# Side-chain replacements in a nanobody designed against phosphoribosyl-ATP pyrophosphatase

The target is a Bacillota phosphoribosyl-ATP pyrophosphatase, or possibly one domain of it: MNELAVLYDTILQRKANPEAGSYTTYLFEKGLEKILKKVGEESSEVLIAALTQSKTNQINELGDLFYHLMVLMVEKGITLEEVNAELTRRSQKTHNKKAERKPIEQL

The starting binder is a nanobody (VHH): ELQLVESGGGLVQAGGSLTVSCAASGFTVSRYFVGWSRQAPGKERELVAAIDVDGDTYYADTVKGRFTISRDNAKNTLYLQMNSLKPEDTAMYYCAKAFPGDNDYSYYWGQGTQVTVSG

Computed backbone of the complex, before any changes:
């Protein structure tokens, strides 16, 4: 089971069915600017964790960032499937490797 | 390690006032959505007050106008001032830190402090 897809669906359902005391409902009620601020803050916490903190703390901060990114995606109407489709398109392209395959010119 | 230690609970007469406090360690309260939940016997846990990084507050309808959340960043401490207390406010009060996610209990909390409102 893809827990990120489960989380996205849970966030989507919470937007459709607001619930008092829910942090996700609070974020949607405050709106896009609050959501964007949280994404920026969690991104910074990931950087700090990666430089100075344990693997457990890094995993926690990444989870926090992914959660807030999914809140942003739901707010903007962007699905996980749309993002996956773009990444799939990128990974299926044959990238030009000529810069890596011309070492004989320097010698 | 993350720790939340509640204190200040007790027995109070209806109409009275009480302040509960929460000493936090392992994180900075001013950087998170933090608050107070309560649970009465036989009832589900309810978030009653919260404050975010920007100082924006949340109050449950059942406590609006009677409860005030605040924080002291120098002491890394969260407070709940409860006025005009009612018997229905009797509960274990927990300090809570939001844990991102949206299952129904996306909060970490401490051991709690009992508030009992009589009469």
């Amino acid at each position: 089971m893809n827990e990120l897809a489960v989380l996205y669906d849970t966030i989507l359902q919470r937007k459709a069915n607001p619930e008092a005391g829910s942090y996700t409902t609070y974020l949607f009620e405050k709106g896009l600017e609050k959501i964007l601020k949280k994404v920026g803050e969690e991104s910074s916490e990931v950087l700090i964790a990666a430089l100075t903190q344990s693997k457990t703390n890094q995993i926690n901060e990444l989870g926090d960032l992914f959660y807030h990114l999914m809140v942003l995606m739901v707010e903007k109407g962007i699905t996980l499937e749309e993002v996956n489709a773009e990444l799939t398109r990128r990974s299926q392209k044959t990238h030009n490797k000529k810069a890596e395959r011309k070492p004989i010119e320097q010698l | 390690e993350l720790q939340l230690v509640e204190s200040g609970g007790g027995l109070v007469q209806a109409g009275g006032s009480l302040t509960v406090s929460c000493a936090a360690s392992g994180f900075t309260v001013s950087r998170y959505f933090v608050g107070w939940s309560r649970q009465a016997p036989g009832k589900e846990r309810e978030l009653v007050a919260a404050i975010d990084v920007d100082g924006d507050t949340y109050y449950a309808d059942t406590v609006k106008g009677r409860f005030t959340i605040s924080r002291d960043n120098a002491k890394n401490t969260l407070y709940l001032q409860m006025n005009s207390l009612k018997p229905e406010d009797t509960a274990m009060y927990y300090c809570a830190k939001a844990f991102p996610g949206d299952n129904d209990y996306s909060y970490y909390w401490g051991q709690g402090t009992q508030v009992t409102v009589s009469g």

The site is largely helical. On the target, Tyr23 and Tyr26 follow a loop containing Gly21, while Lys30, Lys34 and Lys37 form a basic patch. The nanobody meets the tyrosines with Phe33 of CDR1 and the lysines with Asp52, Asp54 and Asp56 of CDR2. Its Arg31 pairs with target Glu45, and its CDR3 reaches target Arg14, Asp64, Tyr67 and His68. Numbering is sequential along each chain and follows no antibody scheme.

Nothing here is measured in a laboratory: the structures are predicted, and each effect is judged from the computed interface. Every design is made from, and compared with, the best design so far, initially the starting sequence.

## 1. Asp56Tyr

Asp56 of CDR2 lies against target Lys30 and forms salt bridges with it and Lys34. With tyrosine here, the nanobody is a poorer predicted binder. No reliable pose emerges, but the likely cost is the loss of a negative charge between two lysines.

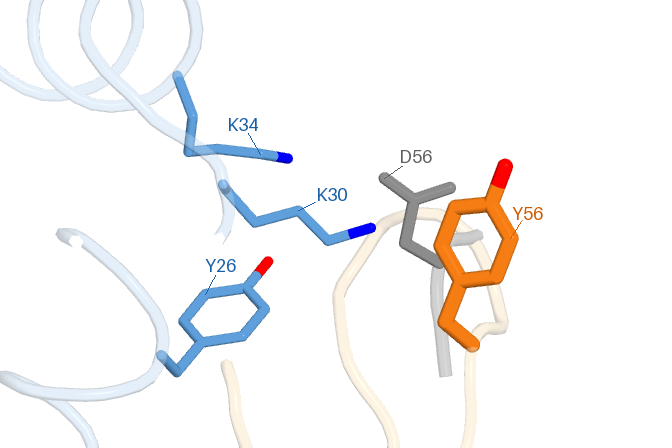
Asp56Tyr, with the old side chain in gray, the new one in orange, and target Tyr26, Lys30 and Lys34 in blue. In every panel, a dashed line is a polar contact in that particular model; the text goes by what most predictions agree on, which may be fewer bonds.

## 2. Pro100Leu

Pro100 of CDR3 rests against target Asp64, Tyr67 and His68. Leucine makes a poorer predicted binder whose placement is uncertain. Although also nonpolar, it is larger and lacks the ring that restrains the backbone, so fit or loop shape may suffer.

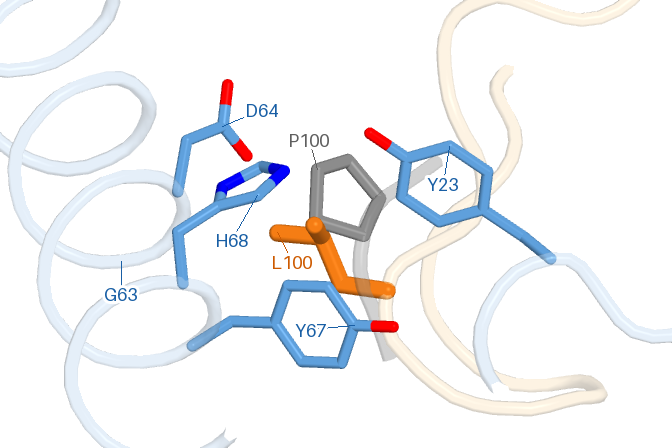
Pro100Leu with target Tyr23, Gly63, Asp64, Tyr67 and His68.

## 3. Phe33Val

Valine replaces the CDR1 ring that contacts target Tyr23 and Tyr26. The design is a poorer predicted binder, with no dependable model of the complex. A short, branched side chain probably cannot span both tyrosines.

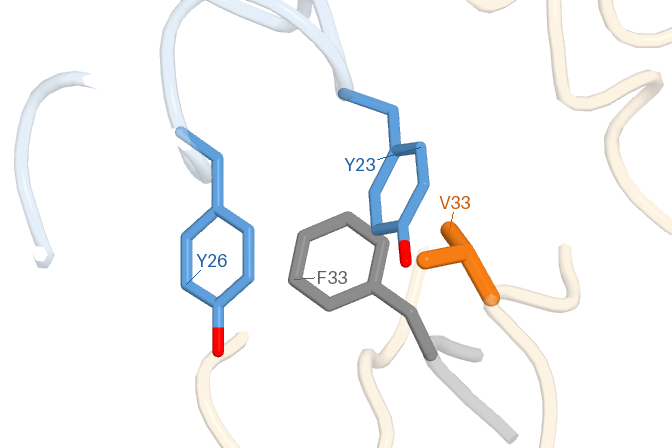
Phe33Val beside target Tyr23 and Tyr26.

## 4. Phe33Gly

Glycine removes the same side chain from target Tyr23 and Tyr26 altogether. This too is a poorer predicted binder, and its contacts cannot be assigned. Lost aromatic packing would explain both this result and that of valine.

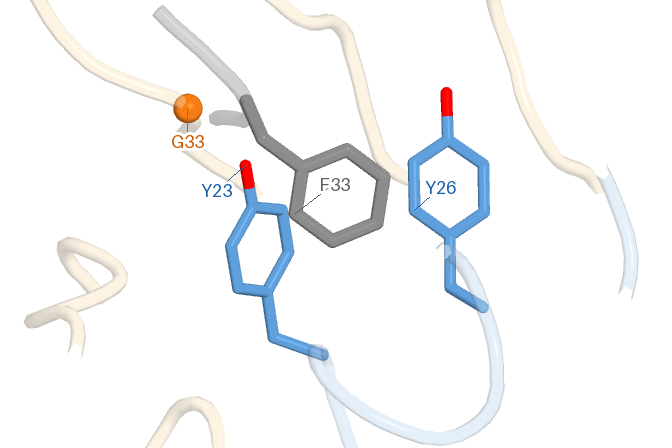
Phe33Gly beside target Tyr23 and Tyr26.

## 5. Asp54Tyr

Asp54 of CDR2 pairs with target Lys34 and Lys37 and leans on the latter. The replacement yields a poorer predicted binder that cannot be placed reliably. As at position 56, a bulky neutral ring seems a weak substitute for a carboxylate facing lysines.

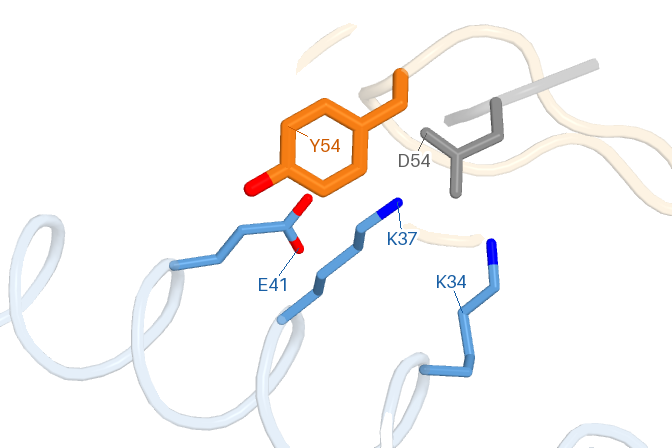
Asp54Tyr with target Lys34, Lys37 and Glu41.

## 6. Asp54Tyr and Tyr107Phe

This design changes both Asp54, the partner of target Lys34 and Lys37, and CDR3 Tyr107, which hydrogen-bonds to the backbone of target Gly21. It is a poorer predicted binder of uncertain pose. Phenylalanine lacks the hydroxyl, but Asp54Tyr is unfavorable by itself, so the effect of Tyr107Phe remains unknown.

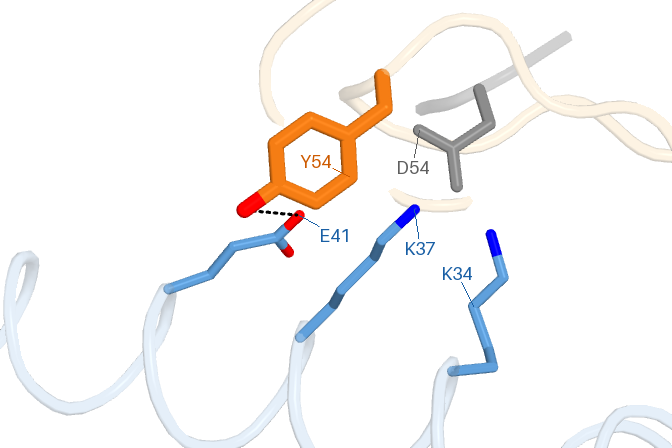
The Asp54Tyr replacement of this pair, with target Lys34, Lys37 and Glu41.

## 7. Tyr107Leu

Here only Tyr107, bonded to the backbone of target Gly21, is replaced. The leucine variant is a poorer predicted binder and has no trustworthy pose. The missing hydrogen bond is a plausible cause, although the aromatic ring is lost with it.

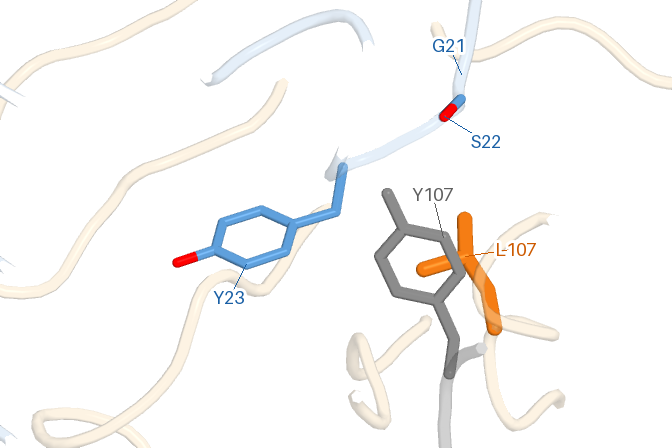
Tyr107Leu near target Gly21, Ser22 and Tyr23.

## 8. Ala98Leu

Ala98 of CDR3 sets its methyl group against target Tyr23. Enlarging it gives a poorer predicted binder. The arrangement of the complex is unclear, but there may be too little room for leucine beside that ring.

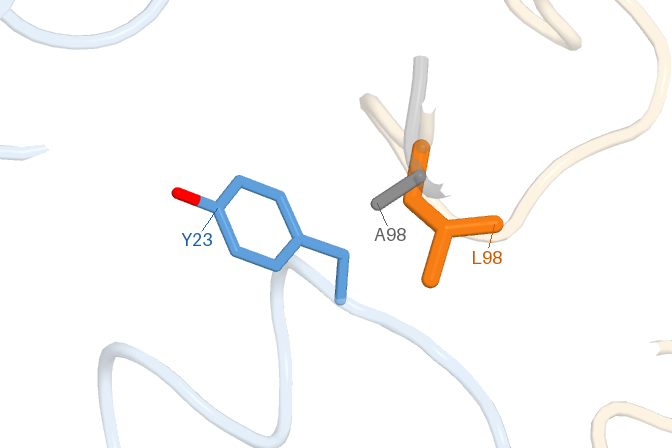
Ala98Leu next to target Tyr23.

## 9. Asp52Asn

Asp52 of CDR2 touches and hydrogen-bonds to target Tyr26, and forms a salt bridge with Lys34. The asparagine design is a poorer predicted binder without a well-defined pose. Because the amide keeps roughly the same size and can still hydrogen-bond, charge is probably what matters.

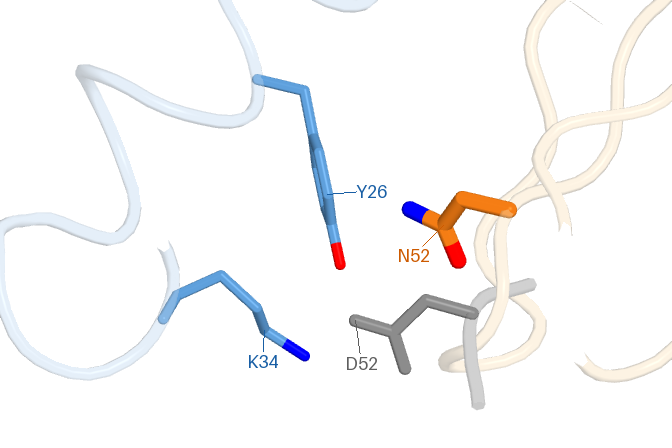
Asp52Asn with target Tyr26 and Lys34.

## 10. Pro100Glu

Glutamate takes the place of the proline that meets target Asp64, Tyr67 and His68. The result is a poorer predicted binder, and its contacts are unresolved. Repulsion from Asp64 may contribute, though the similar outcome with leucine points to the compact, rigid proline itself.

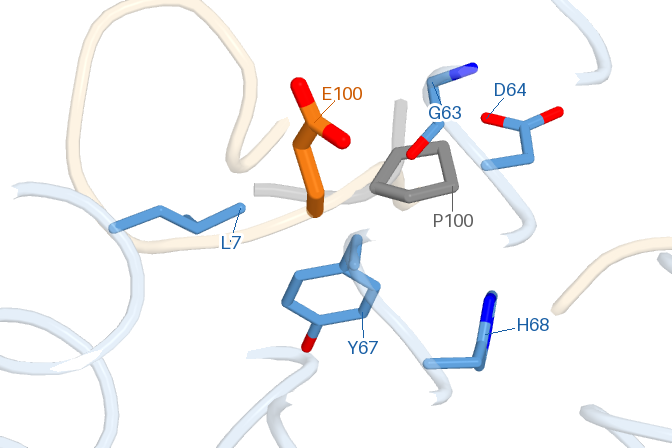
Pro100Glu with target Leu7, Gly63, Asp64, Tyr67 and His68.

## 11. Tyr105Thr

Tyr105 of CDR3 has no consistent contact with the target. With threonine, the design is a better predicted binder and becomes the best design so far.

Thr105 settles against target Ser22, and its neighbor Asp104 gains a backbone-to-backbone hydrogen bond with target Tyr23. In CDR1, Tyr32 now hydrogen-bonds to target Glu61 and Arg31 lies against target Glu45, although Pro100 in CDR3 loses touch with target His68. The smaller side chain may let the loop seat more closely, with effects that spread across the interface.

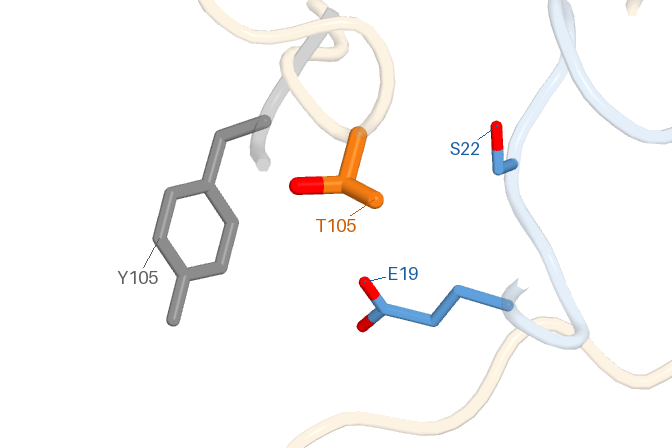
Tyr105Thr beside target Glu19 and Ser22.

## 12. Asp104Val

Asp104 of CDR3 now touches target Arg14 and Thr24, forms a salt bridge with Arg14, and hydrogen-bonds to Ser22, Thr24 and the Tyr23 backbone. The valine variant is a comparable predicted binder and is not carried forward.

Val104 makes no lasting contact, and Thr105 parts from target Ser22. Binder Asp102 also ceases to lie near the like-charged target Glu3, which might offset some loss, but the contacts do not fully explain so neutral an outcome.

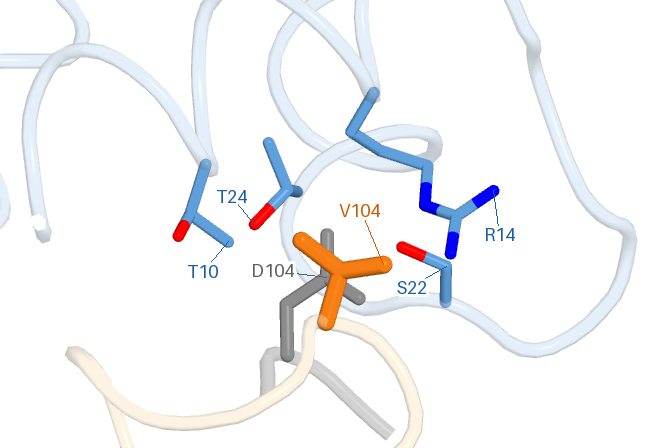
Asp104Val with target Thr10, Arg14, Ser22 and Thr24.

## 13. Asp52Gly

Glycine removes the CDR2 carboxylate that engages target Tyr26 and Lys34. This is a far poorer predicted binder, for which no credible pose is found. Charge is lost, as with asparagine, and the missing side chain and looser backbone may add to the cost.

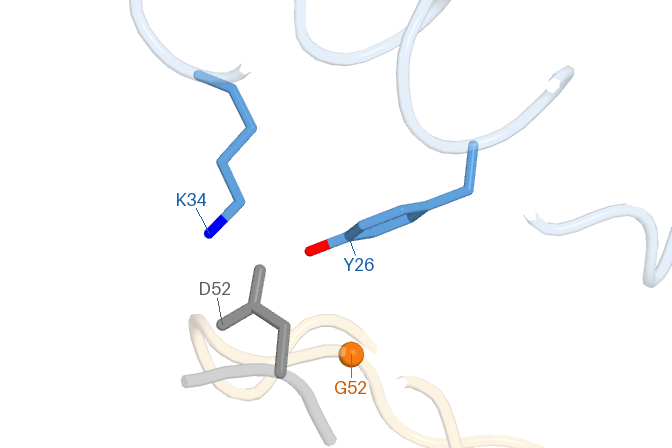
Asp52Gly with target Tyr26 and Lys34.

## 14. Arg31Tyr and Phe33Ile

Both replacements fall in CDR1, where Arg31 forms salt bridges with target Glu45 and Glu61, and Phe33 meets target Tyr23 and Tyr26. Together they produce a far poorer predicted binder that cannot be positioned with confidence. Losing either the charge or the ring at 33 could be responsible, and their shares cannot be separated.

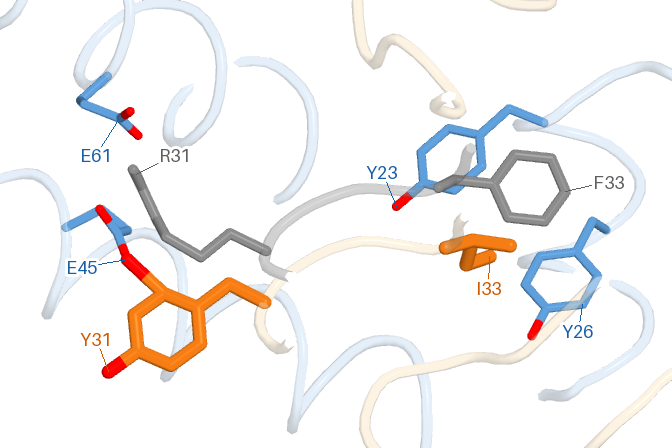
Arg31Tyr and Phe33Ile with target Tyr23, Tyr26, Glu45 and Glu61.

## 15. Tyr58Arg

In the best design so far, Tyr58 of CDR2 rests on target Tyr26. Arginine makes a poorer predicted binder, even though it keeps that contact and adds a salt bridge with target Glu29. The contacts do not explain this, although a positive charge may be unwelcome near the target's lysines.

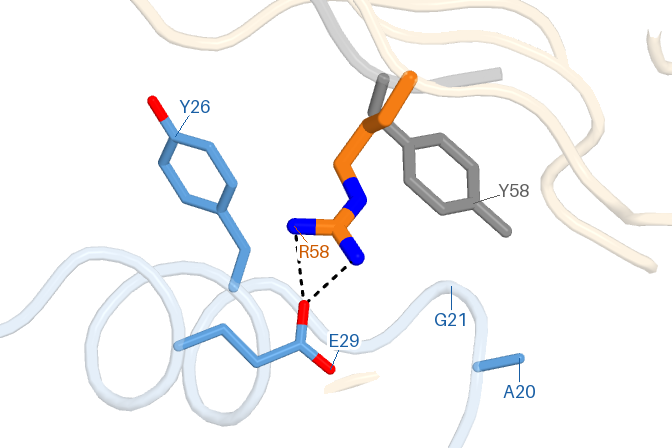
Tyr58Arg with target Ala20, Gly21, Tyr26 and Glu29.

## 16. Asp102Pro

Asp102 of CDR3 sits close to target Glu3, another acidic residue. The proline design is a better predicted binder, and the replacement is kept alongside Tyr105Thr.

Pro102 lies against target Leu7, Pro100 regains target His68, and Asp52 adds a salt bridge with target Lys38. Binder Asp54 is no longer close to target Glu41, while Arg31 loses its packing against target Glu45. Exchanging charge repulsion for a nonpolar contact is the likely benefit, and proline may also stiffen the loop.

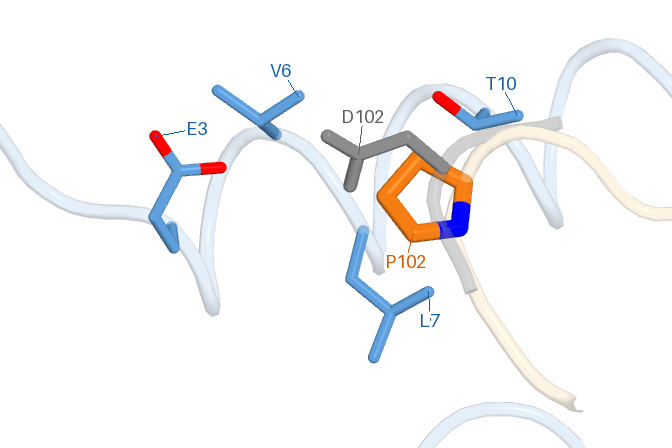
Asp102Pro with target Glu3, Val6, Leu7 and Thr10.

## 17. Val53Ser and Phe99Gln

Val53 of CDR2 touches target Glu41, whereas Phe99 of CDR3 has no regular partner on the target. The double replacement is a better predicted binder, and both changes are carried forward.

Ser53 hydrogen-bonds to Glu41, and Gln99 still makes no persistent contact. A hydroxyl plausibly suits a carboxylate better than valine's methyl groups do. Glutamine could nonetheless act through loop shape, so neither replacement can take sole credit.

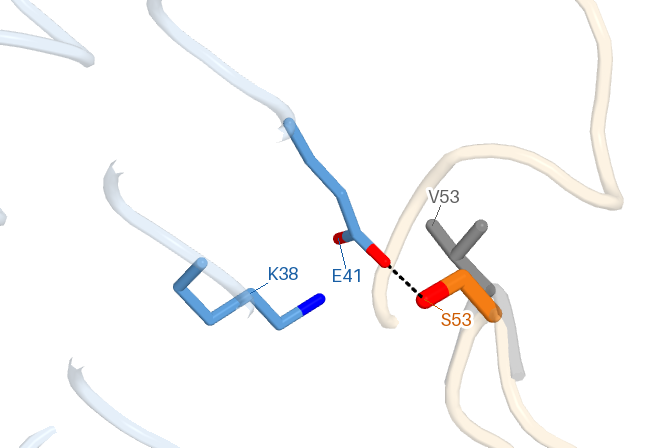
Val53Ser near target Lys38 and Glu41.

## 18. Phe33Leu and Tyr107Arg

Phe33 contacts target Tyr23 and Tyr26, and Tyr107 bonds to the backbone of target Gly21. Replacing both gives a far poorer predicted binder.

Leu33 and Arg107 keep those partners, but contacts shift elsewhere. Binder Asp52 trades target Lys34 for Lys30, Asp54 also pairs with Lys30, and Ser53 bonds to Lys34. Binder Tyr32 loses target Glu61, and framework Leu47 loses target Gly21. One or both rings may therefore help to set the nanobody's orientation.

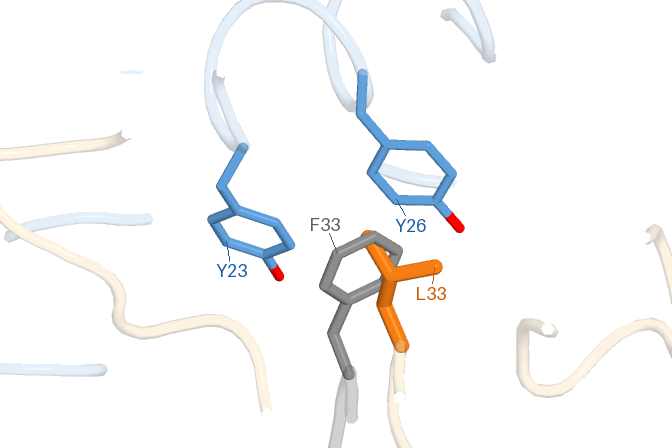
Phe33Leu beside target Tyr23 and Tyr26.

## 19. Phe33Val and Ser53Arg

This design alters Phe33, against target Tyr23 and Tyr26, and Ser53, hydrogen-bonded to target Glu41. It is a far poorer predicted binder.

Val33 reaches only Tyr23, while Arg53 lies along Glu41 and pairs with target Glu45. Binder Asp52 loses its packing with Tyr26 and its bridge to target Lys38, Ala98 leaves Tyr23, and Asp54 comes near the like-charged Glu41. The new salt bridge apparently cannot make up for looser packing at the tyrosines. That agrees with Phe33Val alone, though arginine may carry its own cost.

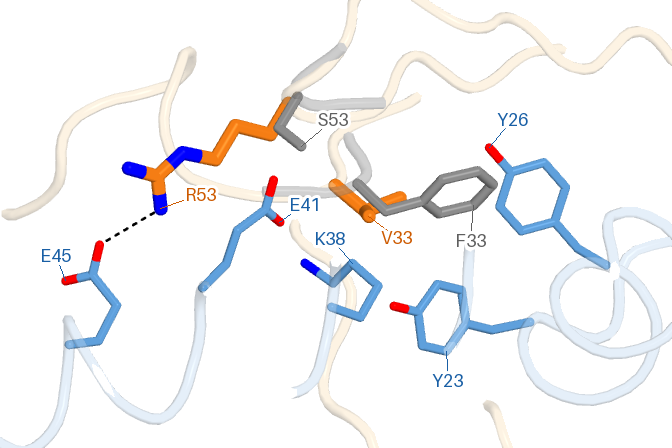
Phe33Val and Ser53Arg with target Tyr23, Tyr26, Lys38, Glu41 and Glu45.

## What the predictions favor

The best design overall is design 17, which carries Val53Ser, Phe99Gln, Asp102Pro and Tyr105Thr. It is a far better predicted binder than the start, and its interface is modelled with confidence.

Its sequence is: ELQLVESGGGLVQAGGSLTVSCAASGFTVSRYFVGWSRQAPGKERELVAAIDSDGDTYYADTVKGRFTISRDNAKNTLYLQMNSLKPEDTAMYYCAKAQPGPNDTSYYWGQGTQVTVSG

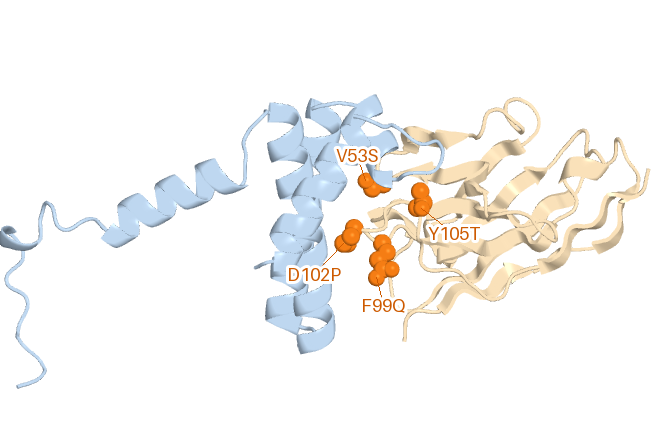
The final complex, with the target in pale blue, the binder in pale orange and the side chains that differ from the start as orange spheres.

The predictions favor an aromatic contact flanked by complementary charges. Target Tyr23 and Tyr26 are best met by phenylalanine at binder position 33, with a small alanine at 98. The target's lysines favor aspartates at 52, 54 and 56. Proline is preferred at 100 and tyrosine at 58 and 107, while Arg31 pairs with target Glu45 but is never varied alone.

Around this core, the predictions favor a compact threonine at 105 beside target Ser22, and proline rather than an acid at 102 near target Glu3 and Leu7. Serine at 53, facing target Glu41, is favored in combination with glutamine at 99. Position 104 tolerates valine despite the aspartate's many contacts.

The changes to avoid are shrinking Phe33, enlarging Ala98, giving up Pro100 and neutralizing the CDR2 aspartates. An added salt bridge is not enough in itself, since the designs that gain one through arginine at 53 or 58 are both poorer predicted binders.